# Mutating a helical minibinder against Vibrio MreB

The binder covers a largely helical surface of MreB, the rod shape-determining protein of Vibrio, together with a loop from later in the target's sequence. Aliphatic and aromatic side chains make up much of this surface, with several charged ones among them.

Target sequence: MAVSLRSSIAKRRSHLNAALCYKEEIIDFLMWLRGKYSKDILIELSSTNVLIQVFDSDSKYEFQPYVAIENLEQSKKILSIGTSAKALGSSNVEVVNPFKHSRTFVHDVVVGEKVLKYGIAHVHDNTVLKPSPRVVLHVKEKSEGGLSIVEQDLAKQLVLGAGARDFVLYTGNRIDVFSTNFDSLKK

The starting minibinder has 69 residues and three helices: DEERRRRRHRRFIYYFERFIDYYDRYRRNGGSGDVEEALEEFFDQVFEENPDDDDLYEIYEDALLYIYL

In silico complex, binder last:
Amino acid sequence: MAVSLRSSIAKRRSHLNAALCYKEEIIDFLMWLRGKYSKDILIELSSTNVLIQVFDSDSKYEFQPYVAIENLEQSKKILSIGTSAKALGSSNVEVVNPFKHSRTFVHDVVVGEKVLKYGIAHVHDNTVLKPSPRVVLHVKEKSEGGLSIVEQDLAKQLVLGAGARDFVLYTGNRIDVFSTNFDSLKK
Amino acid sequence: DEERRRRRHRRFIYYFERFIDYYDRYRRNGGSGDVEEALEEFFDQVFEENPDDDDLYEIYEDALLYIYL
């Protein structure tokens, strides 16, 4: 079906500059609105606790990063993620923690992505129509002296794999989500 | 001009939030199209319900632009 254009091409031909300005105003509006729907998220990550906070918001979710995995004959199935998974261990259910390791902040990036995706879902809904979040990852443990290049790549893989569209790695003092923002932390 | 711009913004928000709800149902009901196909289906219904509202096509184009920004 040919959609009737409100403006005929002849009516608007003499105002090309006005049409271009009109489009710029719409782009500015859409970018502003996109920013309004977009959430910037802080993840404080340690081996015993994951705290997810939305910048400039009271929205937050805090949990212990356990994953309960049922071992089947030919496959493994995730039964539960979070604090409630901690007590589910049995003869055929293994409880793991992808962030608990003696030397590195993460040892199982694939499981870690699922843990962070789980946590993000608690503070962020429908990311398909709203921009995927920009994430500051605050590594709270095993970061003294900075993270190695390998660890920096793992952090990027972890956060982008969890669904983020942009990423900042942070290892400093605790961030106040009301007095700091994503742009000030990204170089 | 400013009033027309504000009306267009309000109408975009109105329809886009309706589309968000539509798209959530679309996926739950097994819709196989991507977000652009779902948007087209949604606006086809809006056009049918409002055949004389020529300004709706602008709103649809704005939504397409939003998806690809």

All structures here are predictions, and every effect on binding comes from a calculation on the interface rather than from an experiment. Each step mutates the best design so far, called the parent, and is compared with it.

## 1. E to W at position 17

Binder E17, in helix 1, becomes a large aromatic residue. The starting design cannot be placed reliably on the target, so the glutamate has no assignable partners. Computed binding goes down. The variant's placement is also uncertain, leaving no contacts to explain the loss.

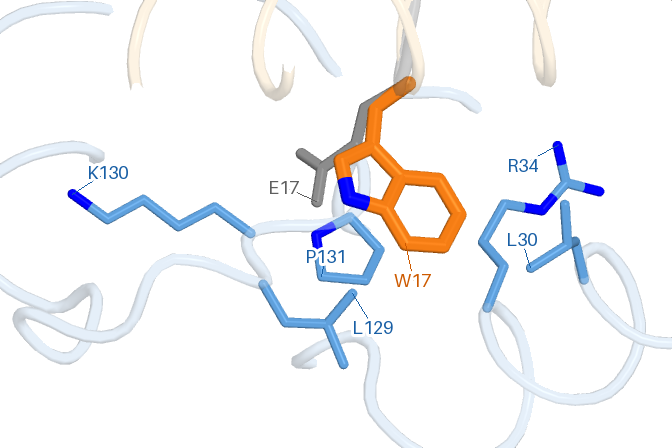
E to W at position 17, with the parent overlaid on the variant's pose, showing the old side chain in gray, the new one in orange and target L30, R34, L129, K130 and P131 in blue. Each close-up shows one of several predicted models, with close polar atoms joined by dashes; only those that persist from model to model count as bonds in the text.

## 2. Y to L at position 66 and Y to R at position 68

Two helix 3 tyrosines, whose contacts are unknown, give way to an aliphatic and a cationic side chain. The modelled interaction gets weaker. No dependable binding mode emerges, and the effects of the two mutations cannot be separated.

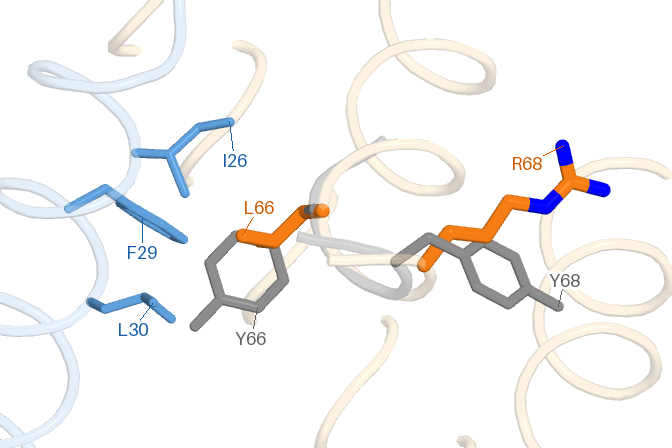
Y to L at position 66 and Y to R at position 68, overlaid in the variant's pose near target I26, F29 and L30.

## 3. Y to H at position 57 and Y to R at position 66

Histidine and arginine replace two helix 3 tyrosines of the still unplaced parent. This step lowers computed binding. Losing large aromatic faces may matter, but there is no trustworthy complex in which to check.

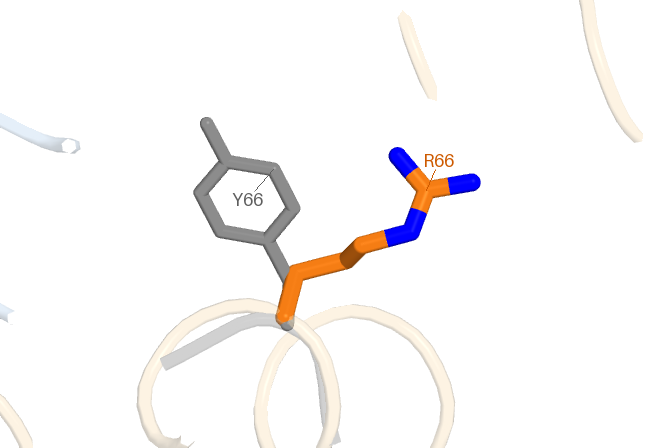
Y to R at position 66, overlaid in the variant's pose, with no target residue near enough to draw.

## 4. Y to M at position 23 and D to P at position 62

Binder Y23 lies in helix 1 and D62 in helix 3, neither with known partners. The result is a weaker modelled interaction, again without a settled pose. Proline lacks the amide hydrogen that a helix needs, so it may contribute, although it is not tested alone.

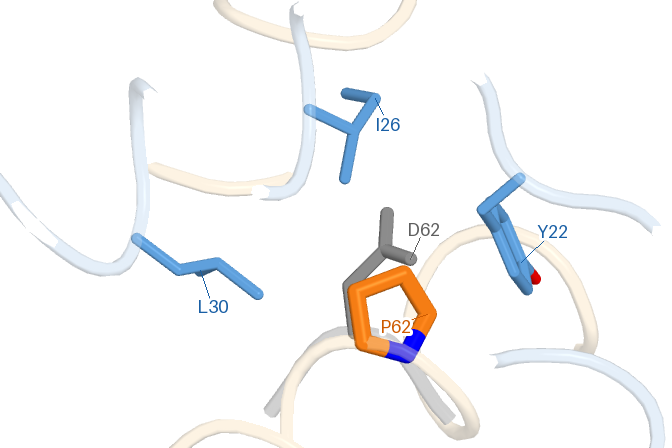
D to P at position 62, overlaid in the variant's pose near target Y22, I26 and L30.

## 5. F to Y at position 12 and D to Q at position 55

This step adds a hydroxyl in helix 1 and removes a negative charge in helix 3, at sites whose contacts are undefined. Computed binding falls. Docking remains ambiguous, and so does the cause.

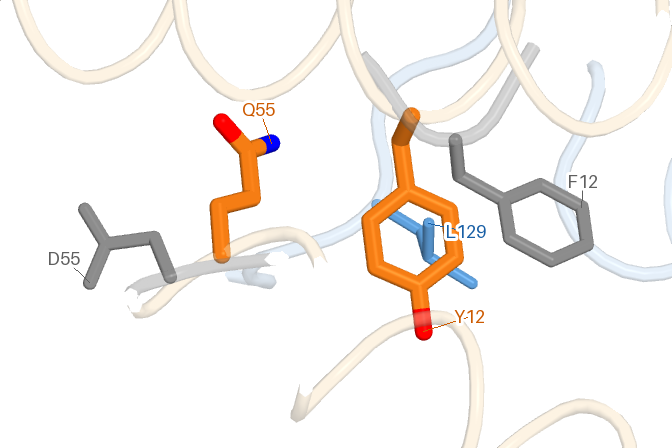
F to Y at position 12 and D to Q at position 55, overlaid in the variant's pose with target L129.

## 6. D to Q at position 24 and L to Y at position 69

Binder D24 in helix 1 becomes neutral and the terminal L69 becomes aromatic; neither has an established partner. The modelled interaction weakens, with no reliable structure to say why. The starting design remains the parent.

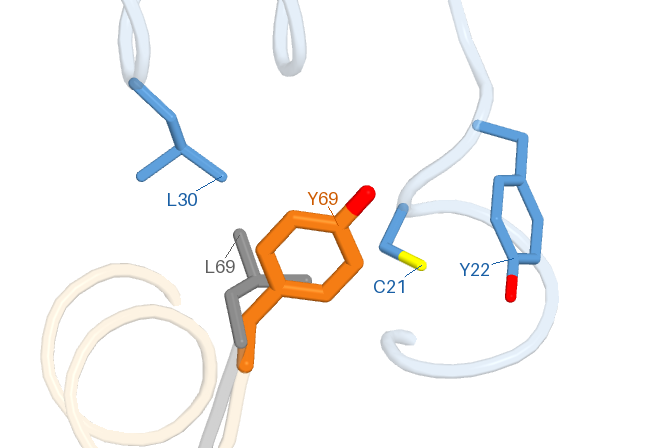
L to Y at position 69, overlaid in the variant's pose near target C21, Y22 and L30.

## 7. I to M at position 20

The branched I20 of binder helix 1, also without assignable contacts, becomes a flexible methionine. Computed binding goes up sharply, and the variant becomes the parent.

The binder now adopts a well-defined pose, with M20 lying against target Y37 and L129. Methionine's longer, unbranched chain plausibly helps it span the gap between this helical tyrosine and the target loop. It also suits a helix better than isoleucine does.

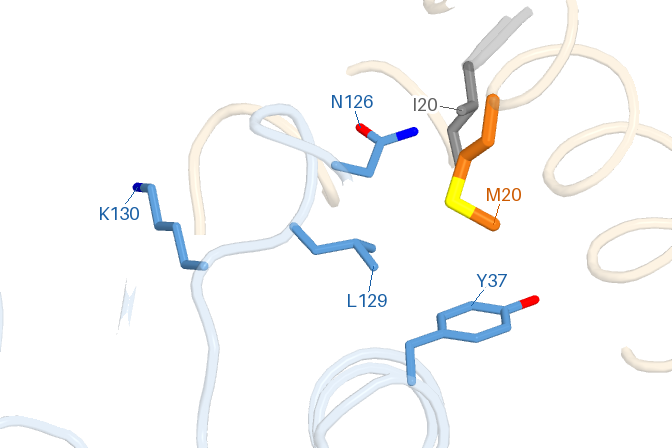
I to M at position 20, beside target Y37, N126, L129 and K130.

## 8. F to Y at position 16 and E to W at position 17

Both helix 1 residues rest against target Y37, and binder E17 also hydrogen-bonds to it. The modelled interaction gets much weaker, and the defined pose is lost. Tryptophan cannot accept a hydrogen bond as glutamate does, and both replacements add bulk, so either could disturb the fit around the tyrosine.

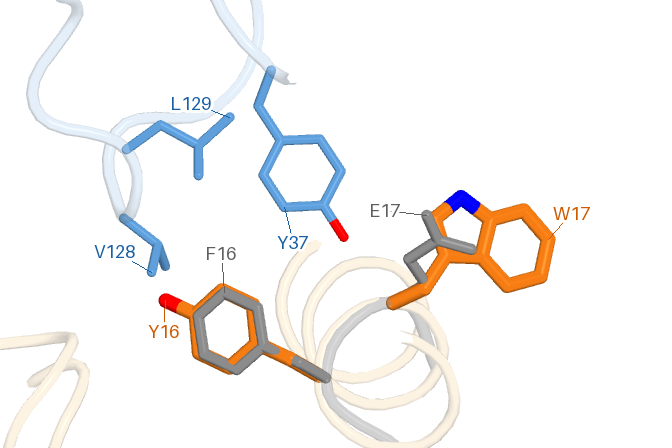
F to Y at position 16 and E to W at position 17, overlaid in the parent's pose near target Y37, V128 and L129.

## 9. F to V at position 12

In helix 1, binder F12 sits on a hydrophobic patch formed by target F29, L30 and L33. With valine, computed binding drops steeply, and the binder can no longer be placed with confidence. Valine is also nonpolar, which suggests that the patch needs the reach and breadth of the ring.

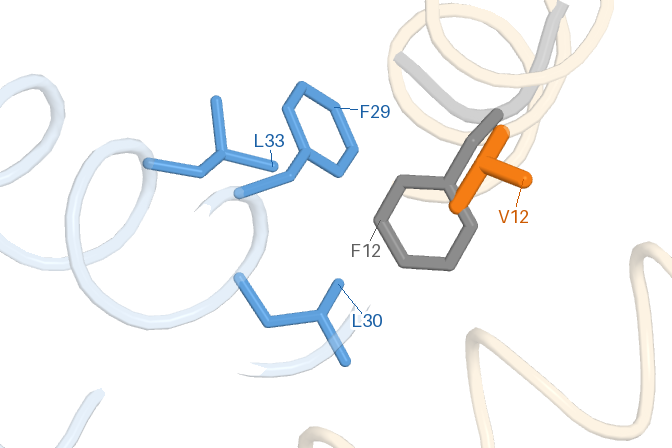
F to V at position 12, overlaid in the parent's pose against target F29, L30 and L33.

## 10. D to N at position 24 and E to L at position 61

Neither acidic binder residue, D24 in helix 1 or E61 in helix 3, touches the target consistently. Replacing them makes the modelled interaction much stronger, and both mutations are carried forward.

Binder N24 now meets target T127, and L61 lies against target H15. The pose shifts: binder M20 reaches target T127, binder Y57 settles against target H15, and the backbone of binder I67 hydrogen-bonds to target K130. Leucine offers the histidine ring a nonpolar surface, and neutral side chains are probably cheaper to bury than carboxylates. Each mutation's share of the gain is unknown.

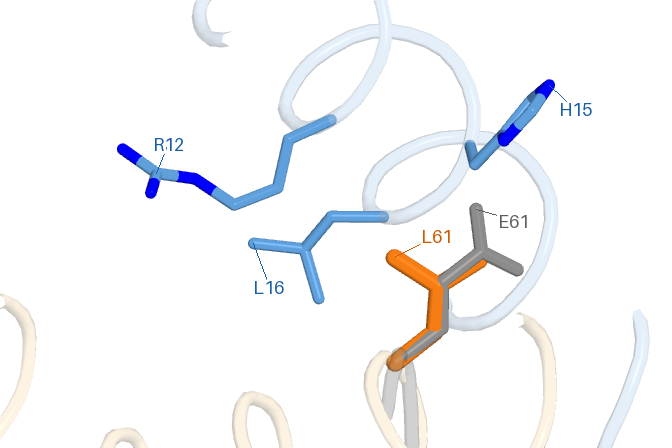
E to L at position 61, overlaid in the variant's pose near target R12, H15 and L16.

## 11. R to K at position 8

Binder R8, in helix 1, leans on target I26. Lysine preserves its charge. Computed binding goes down by a wide margin.

K8 finds no lasting partner. Farther away, binder F19, Y23 and V35 pick up target V128, while binder M20 loses target T127, and both Y23's packing and Y66's hydrogen bond with target L129 disappear. Arginine's length and flat guanidinium group may steady the whole pose in a way that charge alone cannot.

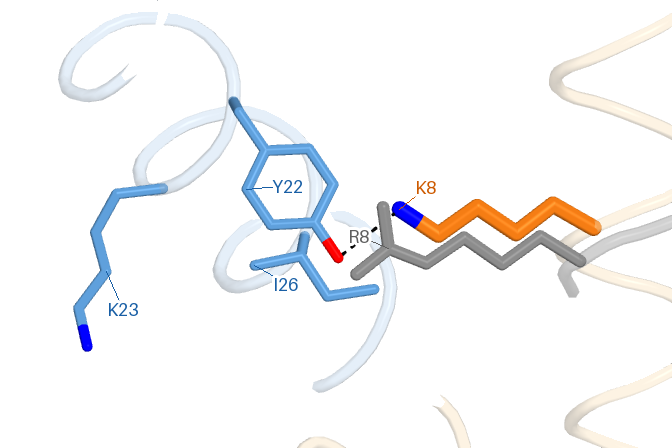
R to K at position 8, near target Y22, K23 and I26.

## 12. M to I at position 20 and R to K at position 27

Binder M20 contacts target Y37, T127 and L129, whereas R27, in a binder loop, only grazes target N126. The modelled interaction gets weaker.

I20 touches target N126 and L129 but not Y37 or T127, and K27 makes no persistent contact. Binder Y23 moves from target L129 to V128, binder F16 gains target L129, and binder N24 hydrogen-bonds to target N126. Isoleucine's shorter reach is a likely cause, consistent with step 7, though the lysine may contribute.

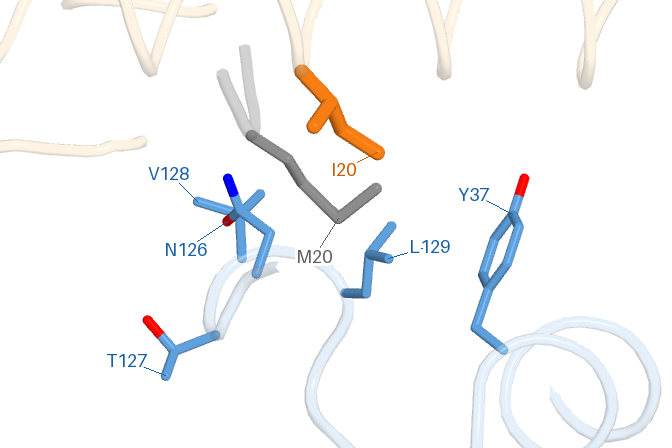
M to I at position 20, beside target Y37 and the loop from N126 to L129.

## 13. Y to L at position 57

Binder Y57, in helix 3, lies against target H15 and hydrogen-bonds both to it and to the backbone of target R12. Leucine brings a large fall in computed binding and leaves the pose unresolved. Its side chain has neither a ring nor a hydroxyl, so an anchor that orients the helix is probably lost.

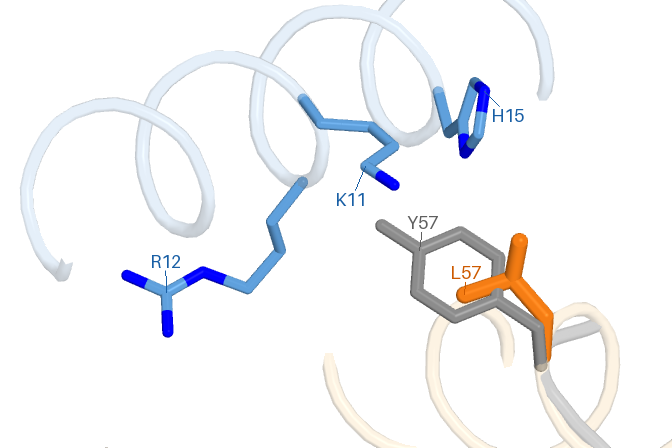
Y to L at position 57, overlaid in the parent's pose near target K11, R12 and H15.

## 14. H to V at position 9 and I to F at position 13

Both helix 1 residues touch target F29. Binder H9 also hydrogen-bonds to target E25, and binder I13 meets target L33. The modelled interaction becomes far weaker, with no dependable placement. Valine gives up the hydrogen bond and phenylalanine may crowd the patch; either or both could be responsible.

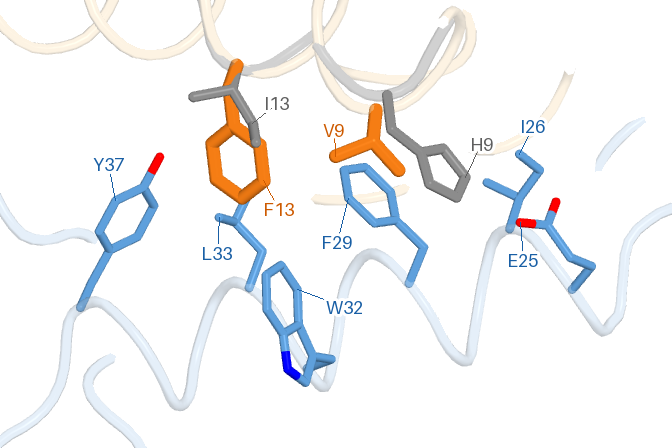
H to V at position 9 and I to F at position 13, overlaid in the parent's pose near target residues including E25, F29 and L33.

## 15. L to Y at position 65

Binder L65, in helix 3, nestles against target L20 and L30. Computed binding is much lower with tyrosine.

Y65 keeps target L30 but trades L20 for I27. The backbone hydrogen bonds from binder Y66 and I67 to target R34 and K130 are lost, as is binder M20's contact with target T127. New packing of binder Y23 on target V128 and binder L69 on target R34 does not compensate. The larger ring appears to push the helix out of position.

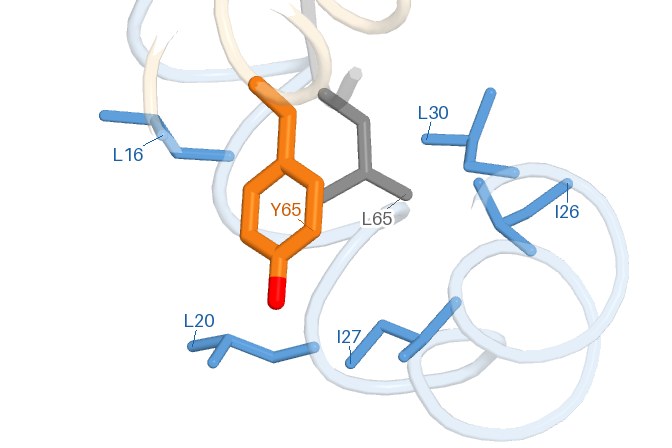
L to Y at position 65, among target L16, L20, I26, I27 and L30.

## 16. E to R at position 17

This mutation reverses the charge of binder E17, which touches and hydrogen-bonds to target Y37. The modelled interaction weakens greatly.

R17 only brushes that tyrosine, and binder F16 loses it. Binder M20 leaves target T127, binder Y66 gains target L33, and the backbone hydrogen bond to target R34 passes from binder Y66 to L69. Glutamate probably accepts a hydrogen bond from the tyrosine hydroxyl, a role that neither arginine nor tryptophan can fill.

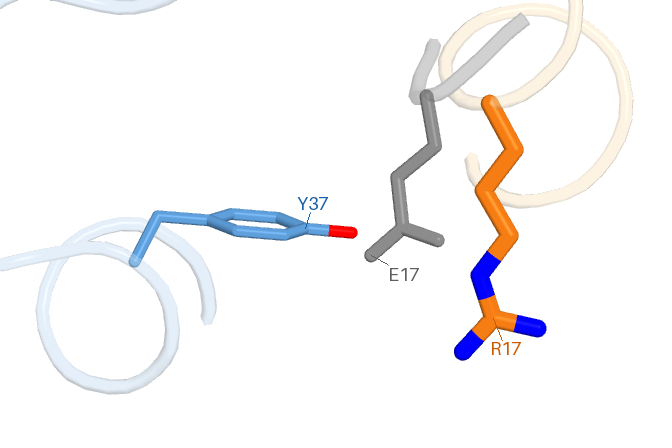
E to R at position 17, next to target Y37.

## The best design and what the target favors

The best design comes from step 10 and has far higher computed binding than the start. It carries I to M at position 20, D to N at position 24 and E to L at position 61.

Final sequence: DEERRRRRHRRFIYYFERFMDYYNRYRRNGGSGDVEEALEEFFDQVFEENPDDDDLYEIYLDALLYIYL

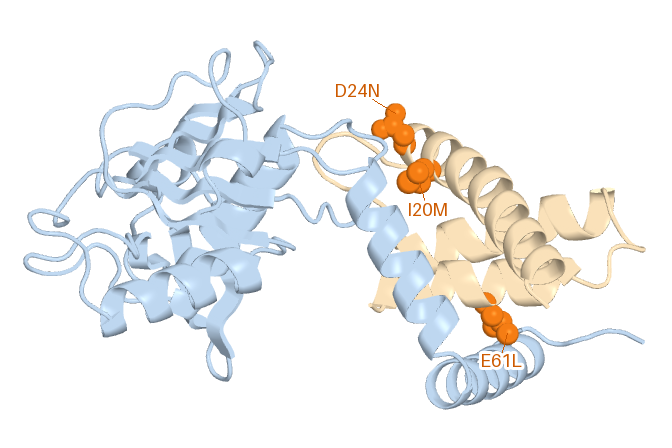
The final complex, with the target in pale blue, the binder in pale orange and the side chains that differ from the start as orange spheres.

In binder helix 1, the predictions favor arginine at position 8 against target I26, and a broad nonpolar ring at 12 over target F29, L30 and L33, flanked by binder H9 and I13. Around target Y37, they favor phenylalanine at 16, a hydrogen-bond acceptor at 17 and a long, flexible hydrophobe at 20 that also reaches the target loop.

In helix 3, they favor a hydrogen-bonding ring at 57 beside target H15 and a leucine-sized side chain at 65, with the backbone at 66 and 67 bonded to target R34 and K130. Neutral residues at binder positions 24 and 61, tested only as this pair, are preferred to acids. The predictions argue against shortening the anchoring side chains, enlarging position 65 or reversing the charge at 17, and they show that keeping charge or hydrophobicity alone is no safeguard when shape changes.